# A nanobody interface on a SnoaL-like polyketide cyclase

A glutamate on a loop of the target, a SnoaL-like polyketide cyclase from Pseudonocardiaceae, sat among polar and positively charged side chains of the starting nanobody.

Target sequence: MLDAEQVAQAYAGWIAHGRREFQAMMRPDLHDHVSERRGPETWDMVWGWIESSFAERRAELHGWGTLDDGRITVWVTLHGRHVGCGIPWLGDRPPSGAQIAWQQLHVFAADGEHLTDHWAVRDDLRVIEAVDAANG

Starting binder: EVQLVESGGGVVQPGGSLRLSCAASGFLILLNNMYWYRQAAGIERELIASIFYPYFIDYVDSVKGRFTISRDNSENTMYLQMNSLRAEDTGLYYCAARLQLGLFDFRRYWGQGTLVTVSS

Backbone model:
Amino acid sequence: MLDAEQVAQAYAGWIAHGRREFQAMMRPDLHDHVSERRGPETWDMVWGWIESSFAERRAELHGWGTLDDGRITVWVTLHGRHVGCGIPWLGDRPPSGAQIAWQQLHVFAADGEHLTDHWAVRDDLRVIEAVDAANG
Amino acid sequence: EVQLVESGGGVVQPGGSLRLSCAASGFLILLNNMYWYRQAAGIERELIASIFYPYFIDYVDSVKGRFTISRDNSENTMYLQMNSLRAEDTGLYYCAARLQLGLFDFRRYWGQGTLVTVSS
């Protein structure tokens, strides 16, 4: 049985440091409803973008829990400094040196042993604004 | 108000090329999944190309190598470059967007369509 704290800690380790515990929790066909993609391989790609673009990374866990339907929630901010061009939704923006705070709320479904589905909202616009303000 | 407006359709000979545009308003194409569909007379709409910003691009086999989907984020516009056109590419071409309106609430929006006719 996966619990919300386990999932939250694994996610934090992955988003900040690329630790593999989070991906090991996924079912091979995990459905990411945000990207409309399946499987854990997309998450390696996303990690590559984060690793190349944000230095001095730290995950700040704000909380975790279980919804009334059993789904797991994770509330987290990734802190870092914008030093590279790997983030696709930042487009052609050059490395800005901006301190970023990328707040995210995640929801996962599980089948008891593995994560099966993922939803999220992310404050991408706050990051875009910080980058644009630093570039000037 | 979310709107999608297609343009660029027309009449071309087989082997010719067209570039379709889908101008979006009311949301950022940069942050959302975008699609091209086509509809030949008497059949249902067919998904032919999709792009989720900007790292997932899929095509149906019948257009791979001939069609290219792209975005211009500064113009908030998606394109479909169609090369080596064939008679079976004739149809009404629609763009679509899938927007996240809430954590679990996704909604698909459609344009009105632009007609492509491939004839000798």
């Amino acid at each position: 049985m996966l619990d919300a704290e386990q999932v939250a800690q694994a996610y934090a380790g992955w988003i900040a440091h690329g630790r593999r515990e989070f991906q090991a929790m996924m079912r091979p066909d995990l459905h990411d409803h945000v990207s409309e993609r399946r499987g854990p391989e997309t998450w390696d790609m996303v990690w590559g973008w984060i690793e190349s673009s944000f230095a001095e990374r730290r995950a700040e866990l704000h909380g975790w829990g279980t919804l009334d339907d059993g789904r797991i929630t994770v509330w987290v901010t990734l802190h870092g400094r914008h030093v590279g061009c790997g983030i696709p939704w930042l487009g052609d923006r050059p490395p800005s040196g901006a301190q970023i705070a990328w707040q995210q709320l995640h929801v996962f479904a599980a089948d008891g042993e593995h994560l099966t589905d993922h939803w999220a909202v992310r404050d991408d616009l706050r990051v875009i604004e910080a980058v644009d303000a630093a570039n000037g | 108000e979310v709107q999608l407006v297609e343009s660029g359709g027309g009449v071309v000979q087989p082997g010719g090329s067209l570039r379709l545009s889908c101008a979006a308003s009311g949301f950022l194409i940069l942050l959302n999944n975008m699609y091209w569909y086509r509809q030949a007379a008497g059949i249902e709409r067919e998904l032919i190309a999709s792009i989720f910003y900007p790292y997932f691009i899929d095509y149906v086999d019948s257009v791979k190598g001939r069609f290219t989907i792209s975005r211009d984020n500064s113009e908030n516009t998606m394109y479909l470059q169609m090369n080596s056109l064939r008679a079976e590419d004739t149809g009404l071409y629609y763009c679509a967007a899938r927007l996240q309106l809430g954590l679990f609430d996704f909604r698909r929006y459609w344009g009105q369509g632009t007609l492509v006719t491939v004839s000798s």

Numbering ran sequentially along each chain, without an antibody numbering scheme. Every structure and effect described here came from computational prediction, and none was measured. Each design was built on and compared with the baseline, the best binder up to that point.

## The target's E36 loop and W119 strand

Mutating F to K at position 52, in the binder's CDR2, left predicted affinity about the same. The ring had rested against target S35, whereas lysine lay against target E36 without forming a salt bridge. Binder L31 and Y53 also picked up contacts with target D124 and V34, respectively. The baseline stayed.

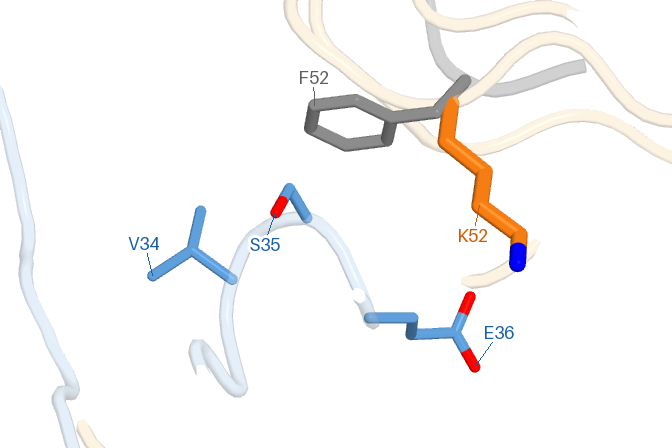
F to K at position 52, with the old side chain in gray, the new one in orange and target V34, S35 and E36 in blue. Dashes in these pictures mark polar contacts in a single prediction; the discussion ignores those that don't recur across predictions.

Combining N to Q at position 33 with F to T at position 106 decreased predicted affinity sharply. N33 in CDR1 had hydrogen-bonded to target E36, and F106 in CDR3 had packed against target H33 and W119. No reliable complex emerged, and either the longer amide or the missing ring could have been responsible.

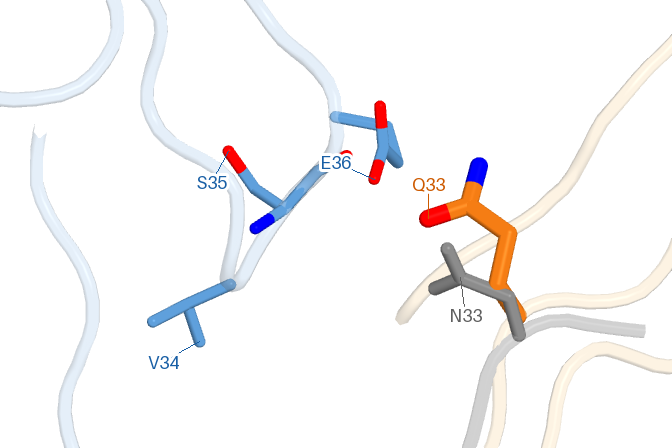
N to Q at position 33, beside target V34, S35 and E36.

F to L at position 104 had a negative predicted effect. This CDR3 phenylalanine had reached target R71, V107 and W119, while leucine kept only W119. A smaller hydrophobic side chain apparently could not span the patch.

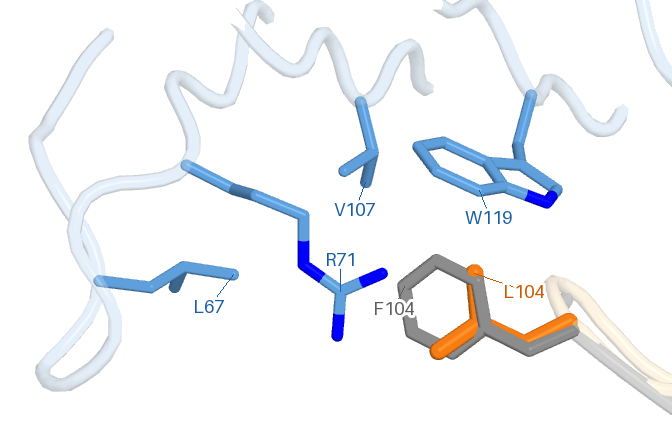
F to L at position 104, with target R71, V107 and W119.

With D to S at position 58 and Q to S at position 100, predicted affinity decreased greatly. Binder D58 had formed a salt bridge with target R37, and binder Q100 a hydrogen bond to the backbone of target A120. Serine was perhaps too short for either role, but the binder's placement was uncertain and the mutations were not separated.

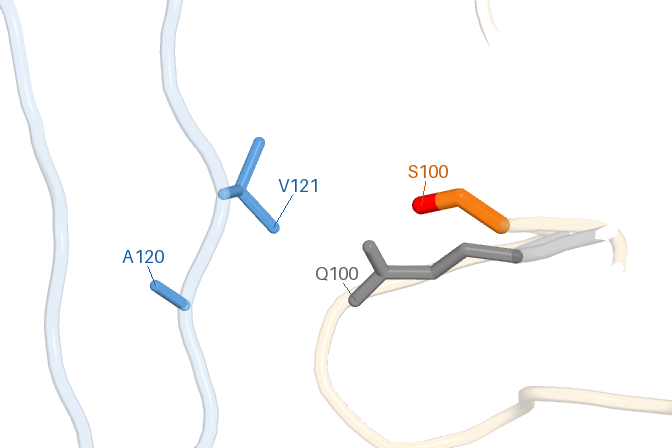
Q to S at position 100, near target A120 and V121.

The predicted effect of F to Q at position 104 was strongly negative. Unlike leucine, glutamine gave no dependable binding geometry, suggesting that the surface around target V107 and W119 favored a nonpolar partner as well as a broad one.

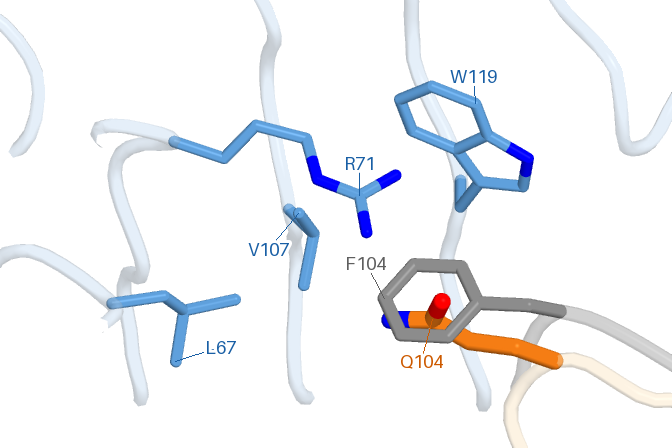
F to Q at position 104, laid onto the earlier design's pose beside target R71, V107 and W119.

Pairing F to K at position 52 with Q to L at position 100 caused a large decrease in predicted affinity. The complex could not be modelled with confidence. Since K52 alone had been neutral, the loss pointed to position 100, where leucine had no amide to offer the backbone of target A120.

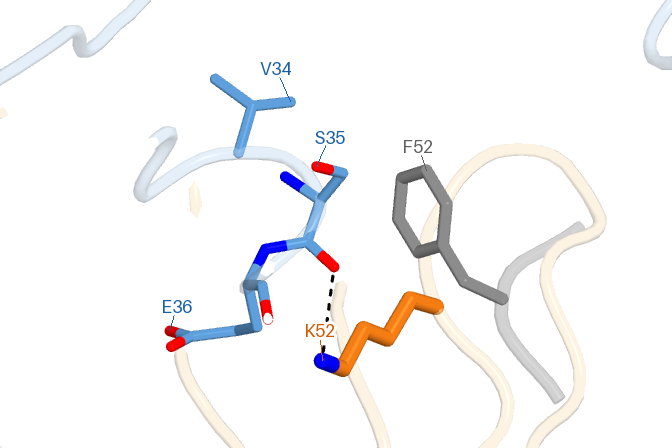
F to K at position 52, alongside target V34, S35 and E36.

D to P at position 58 made no appreciable difference to predicted affinity, and the baseline was retained. Proline gave up this CDR2 position's salt bridge to target R37 and made no consistent contact of its own, so the bridge appeared dispensable.

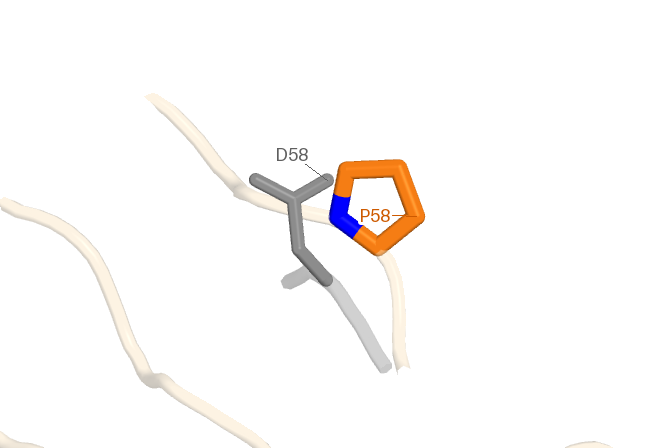
D to P at position 58, with the old binder laid onto the new pose and no target residue near enough to draw.

Predicted affinity decreased steeply with L to W at position 103. This CDR3 leucine had nestled among target V107, W119, A120 and V121. Tryptophan yielded no trustworthy pose, probably because its bulky indole did not fit against those strands.

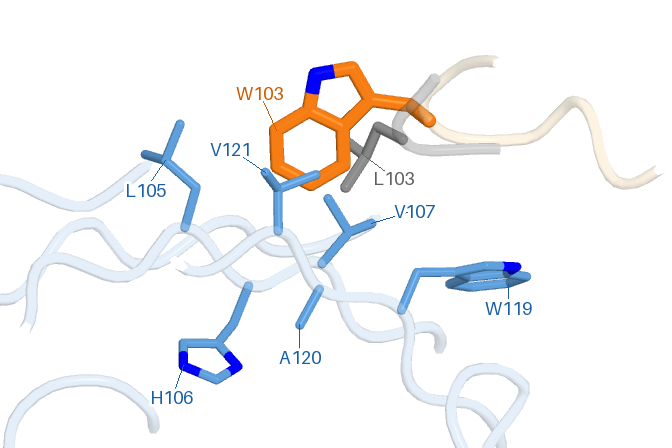
L to W at position 103, among target V107, W119, A120 and V121.

A design carrying N to D at position 33 and F to V at position 104 had a strongly negative predicted effect. Its pose was unresolved. Aspartate would have brought a like charge toward target E36, and valine would have covered less of the patch around target W119, so both were plausible causes.

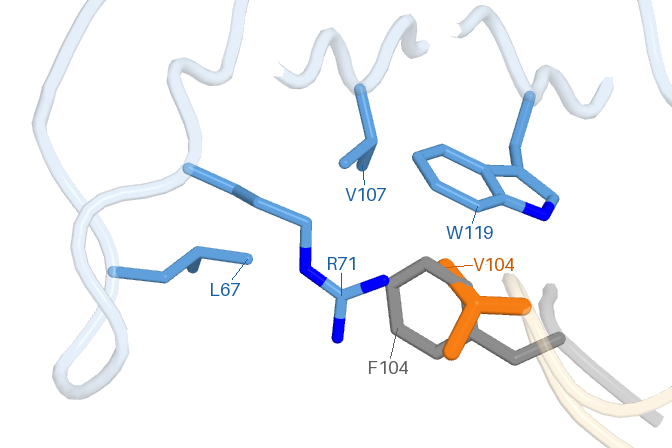
F to V at position 104, facing target R71, V107 and W119.

F to L at position 52 together with F to R at position 106 greatly decreased predicted affinity. The first ring had met target S35, and the second target H33 and W119. Arginine may have suited that aromatic pair poorly, although this double mutant gave no reliable structure to check.

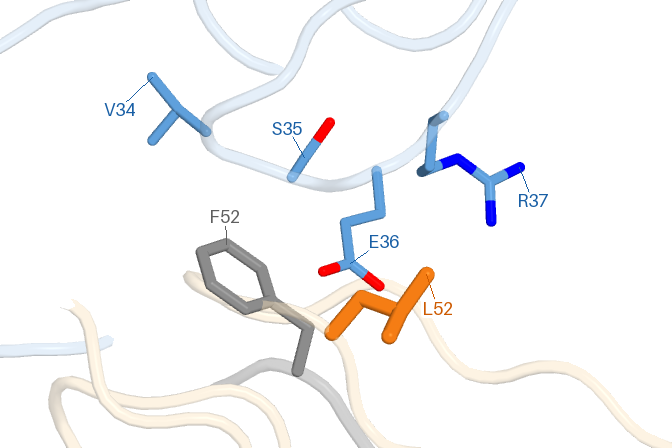
F to L at position 52, beside target V34, S35, E36 and R37.

## Target W89 and the loop from H33 to R37

L to V at position 30 together with F to L at position 52 greatly increased predicted affinity, and this design became the baseline. V30 in CDR1 kept the contact with target W89, while binder L52 only grazed target S35, E36 and R37. Binder L31 gained packing against target D124, and binder Y53 against target V34. Those contacts had also appeared in the neutral K52 design, so they did not explain the gain by themselves, and neither mutation could be credited alone.

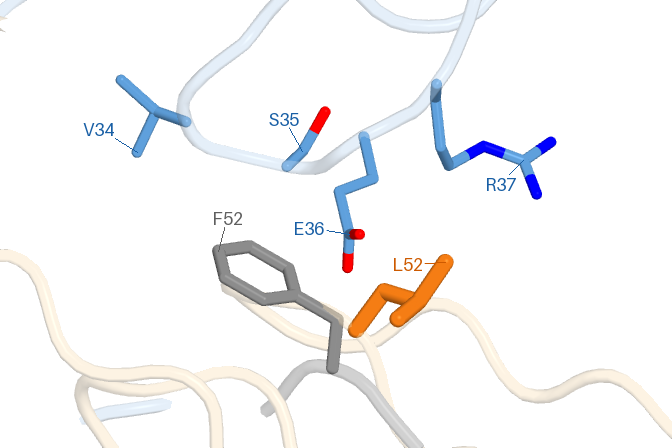
F to L at position 52, along the target loop from V34 to R37.

For L to K at position 52 plus F to R at position 106, the predicted effect was strongly negative. Binder L52 had made only light contact, whereas F106 had lain against target H33, V34 and W119. Both designs containing R106 lacked a credible pose, which cast suspicion on arginine without isolating it.

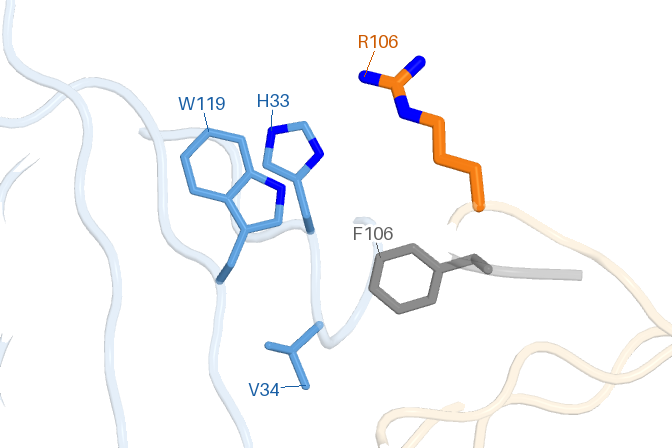
F to R at position 106, near target H33, V34 and W119.

Y to K at position 35 increased predicted affinity and was carried into the baseline. In CDR1, tyrosine's hydrogen bond to target E36 became a salt bridge, while binder R108 lost its own bridge to that glutamate. Lysine may have been the better-placed counter-charge.

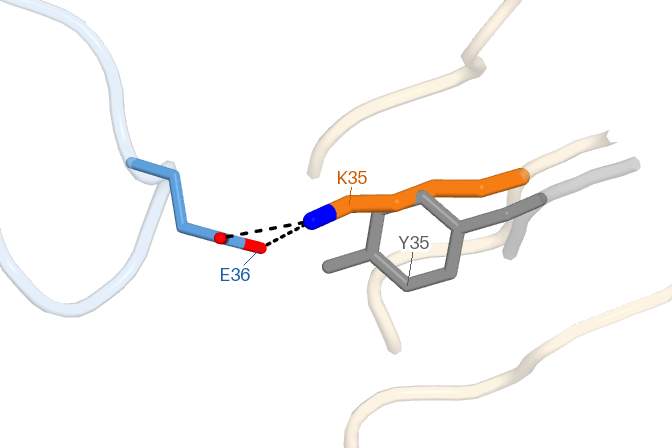
Y to K at position 35, next to target E36.

## CDR2 and the neighboring target surface

Changing Y to T at position 53 decreased predicted affinity sharply. Tyrosine had packed against target V34, W89 and R122 and hydrogen-bonded to target W89, R122 and D124. Threonine instead met target W49 and P88, and nearby contacts rearranged. The return of binder R108's salt bridge did not compensate, suggesting that the long ring and its hydroxyl anchored this loop.

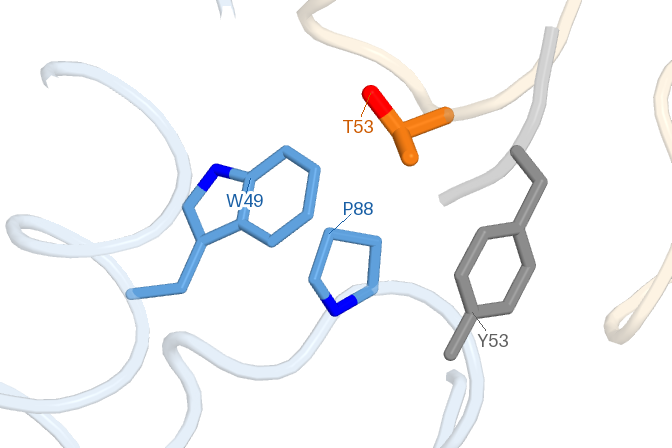
Y to T at position 53, with the old binder laid onto the new pose near target W49 and P88.

L to G at position 52 had a large negative predicted effect. In this baseline leucine rested on target S35 and R37, and glycine kept no lasting contact. Hydrogen bonds from binder N33 to target E36 and from binder Y53 to target W89 also disappeared, as did binder L31's packing on W89. A side chain here probably helped hold its neighbors in place.

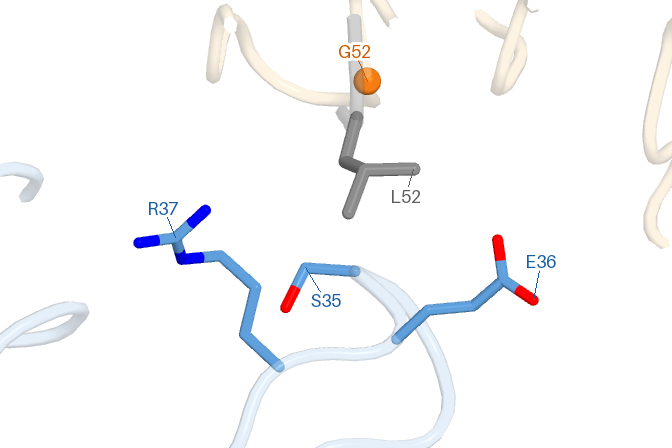
L to G at position 52, with target S35, E36 and R37.

Y to G at position 55 had a positive predicted effect and entered the baseline. Tyrosine had leaned on target W49 and P88, which glycine merely brushed. However, binder P54 and F56 now reached target V46, and binder Y53 packed against target D124 while losing its hydrogen bond to target W89. Removing the ring may have let CDR2 settle closer to the target helices.

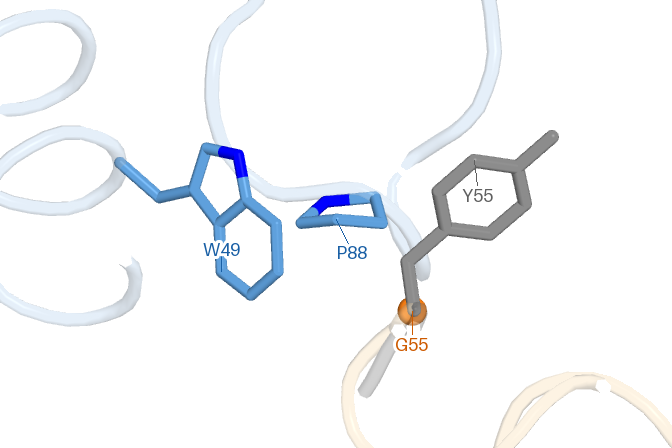
Y to G at position 55, beside target W49 and P88.

A large decrease in predicted affinity followed P to A at position 54. Proline had touched target V46 and W49, and alanine retained only W49. Beyond that packing, proline's rigid ring may have maintained the shape of the CDR2 turn.

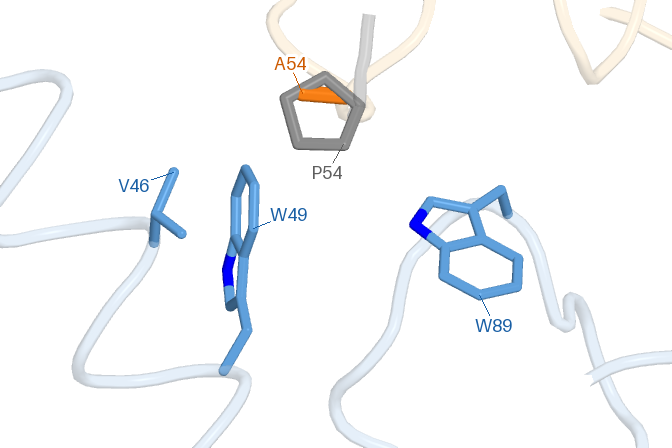
P to A at position 54, near target V46, W49 and W89.

## Target E36 and the A120 backbone

K to Y at position 35 combined with Q to L at position 100 decreased predicted affinity greatly. The salt bridge to target E36 reverted to a hydrogen bond with some packing. Leucine lost the bond to the backbone of target A120 and only skimmed target V34 and V121, while binder F104 slipped off target V107. Earlier designs suggested that both mutations contributed.

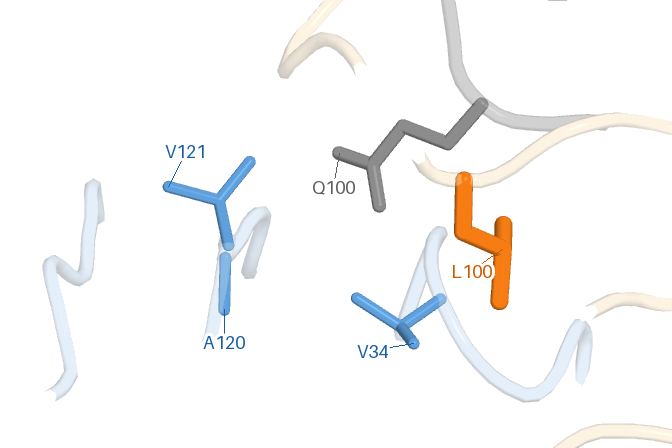
Q to L at position 100, with target V34, A120 and V121.

## The whole interface

The best design differed from the start by V30, K35, L52 and G55. Its predicted affinity was far higher, and its interface was modelled with confidence.

Final binder: EVQLVESGGGVVQPGGSLRLSCAASGFLIVLNNMKWYRQAAGIERELIASILYPGFIDYVDSVKGRFTISRDNSENTMYLQMNSLRAEDTGLYYCAARLQLGLFDFRRYWGQGTLVTVSS

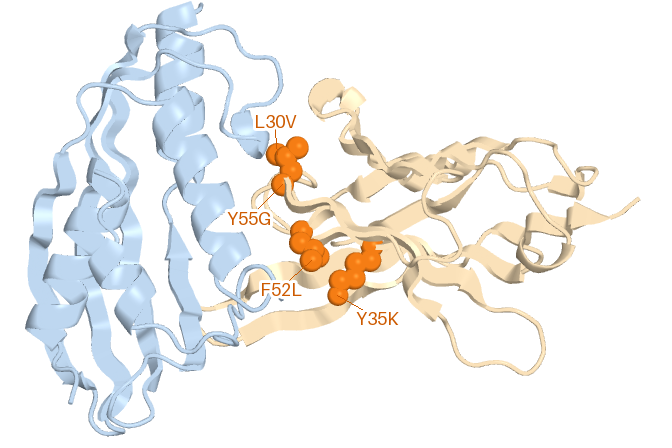
The final complex, with the target in pale blue, the binder in pale orange and side chains that differ from the start as orange spheres.

The predictions favored positive charge and hydrogen-bond donors around target E36. Lysine outperformed tyrosine at binder position 35, and was joined in the final model by binder N33, R98 and R108. Along the target's W119 strand, they favored a CDR3 with leucine at 103, a broad nonpolar ring at 104 and, on evidence from paired mutations, glutamine at 100 and phenylalanine at 106.

In CDR2, they favored a side chain such as leucine at 52, tyrosine at 53 reaching toward target W89 and D124, and proline at 54 followed by glycine at 55, with binder F56 spread across the adjacent helix. The charge at binder position 58 seemed optional. The predictions argued against glycine at 52, threonine at 53, alanine at 54, tryptophan at 103, and smaller or polar replacements at 104.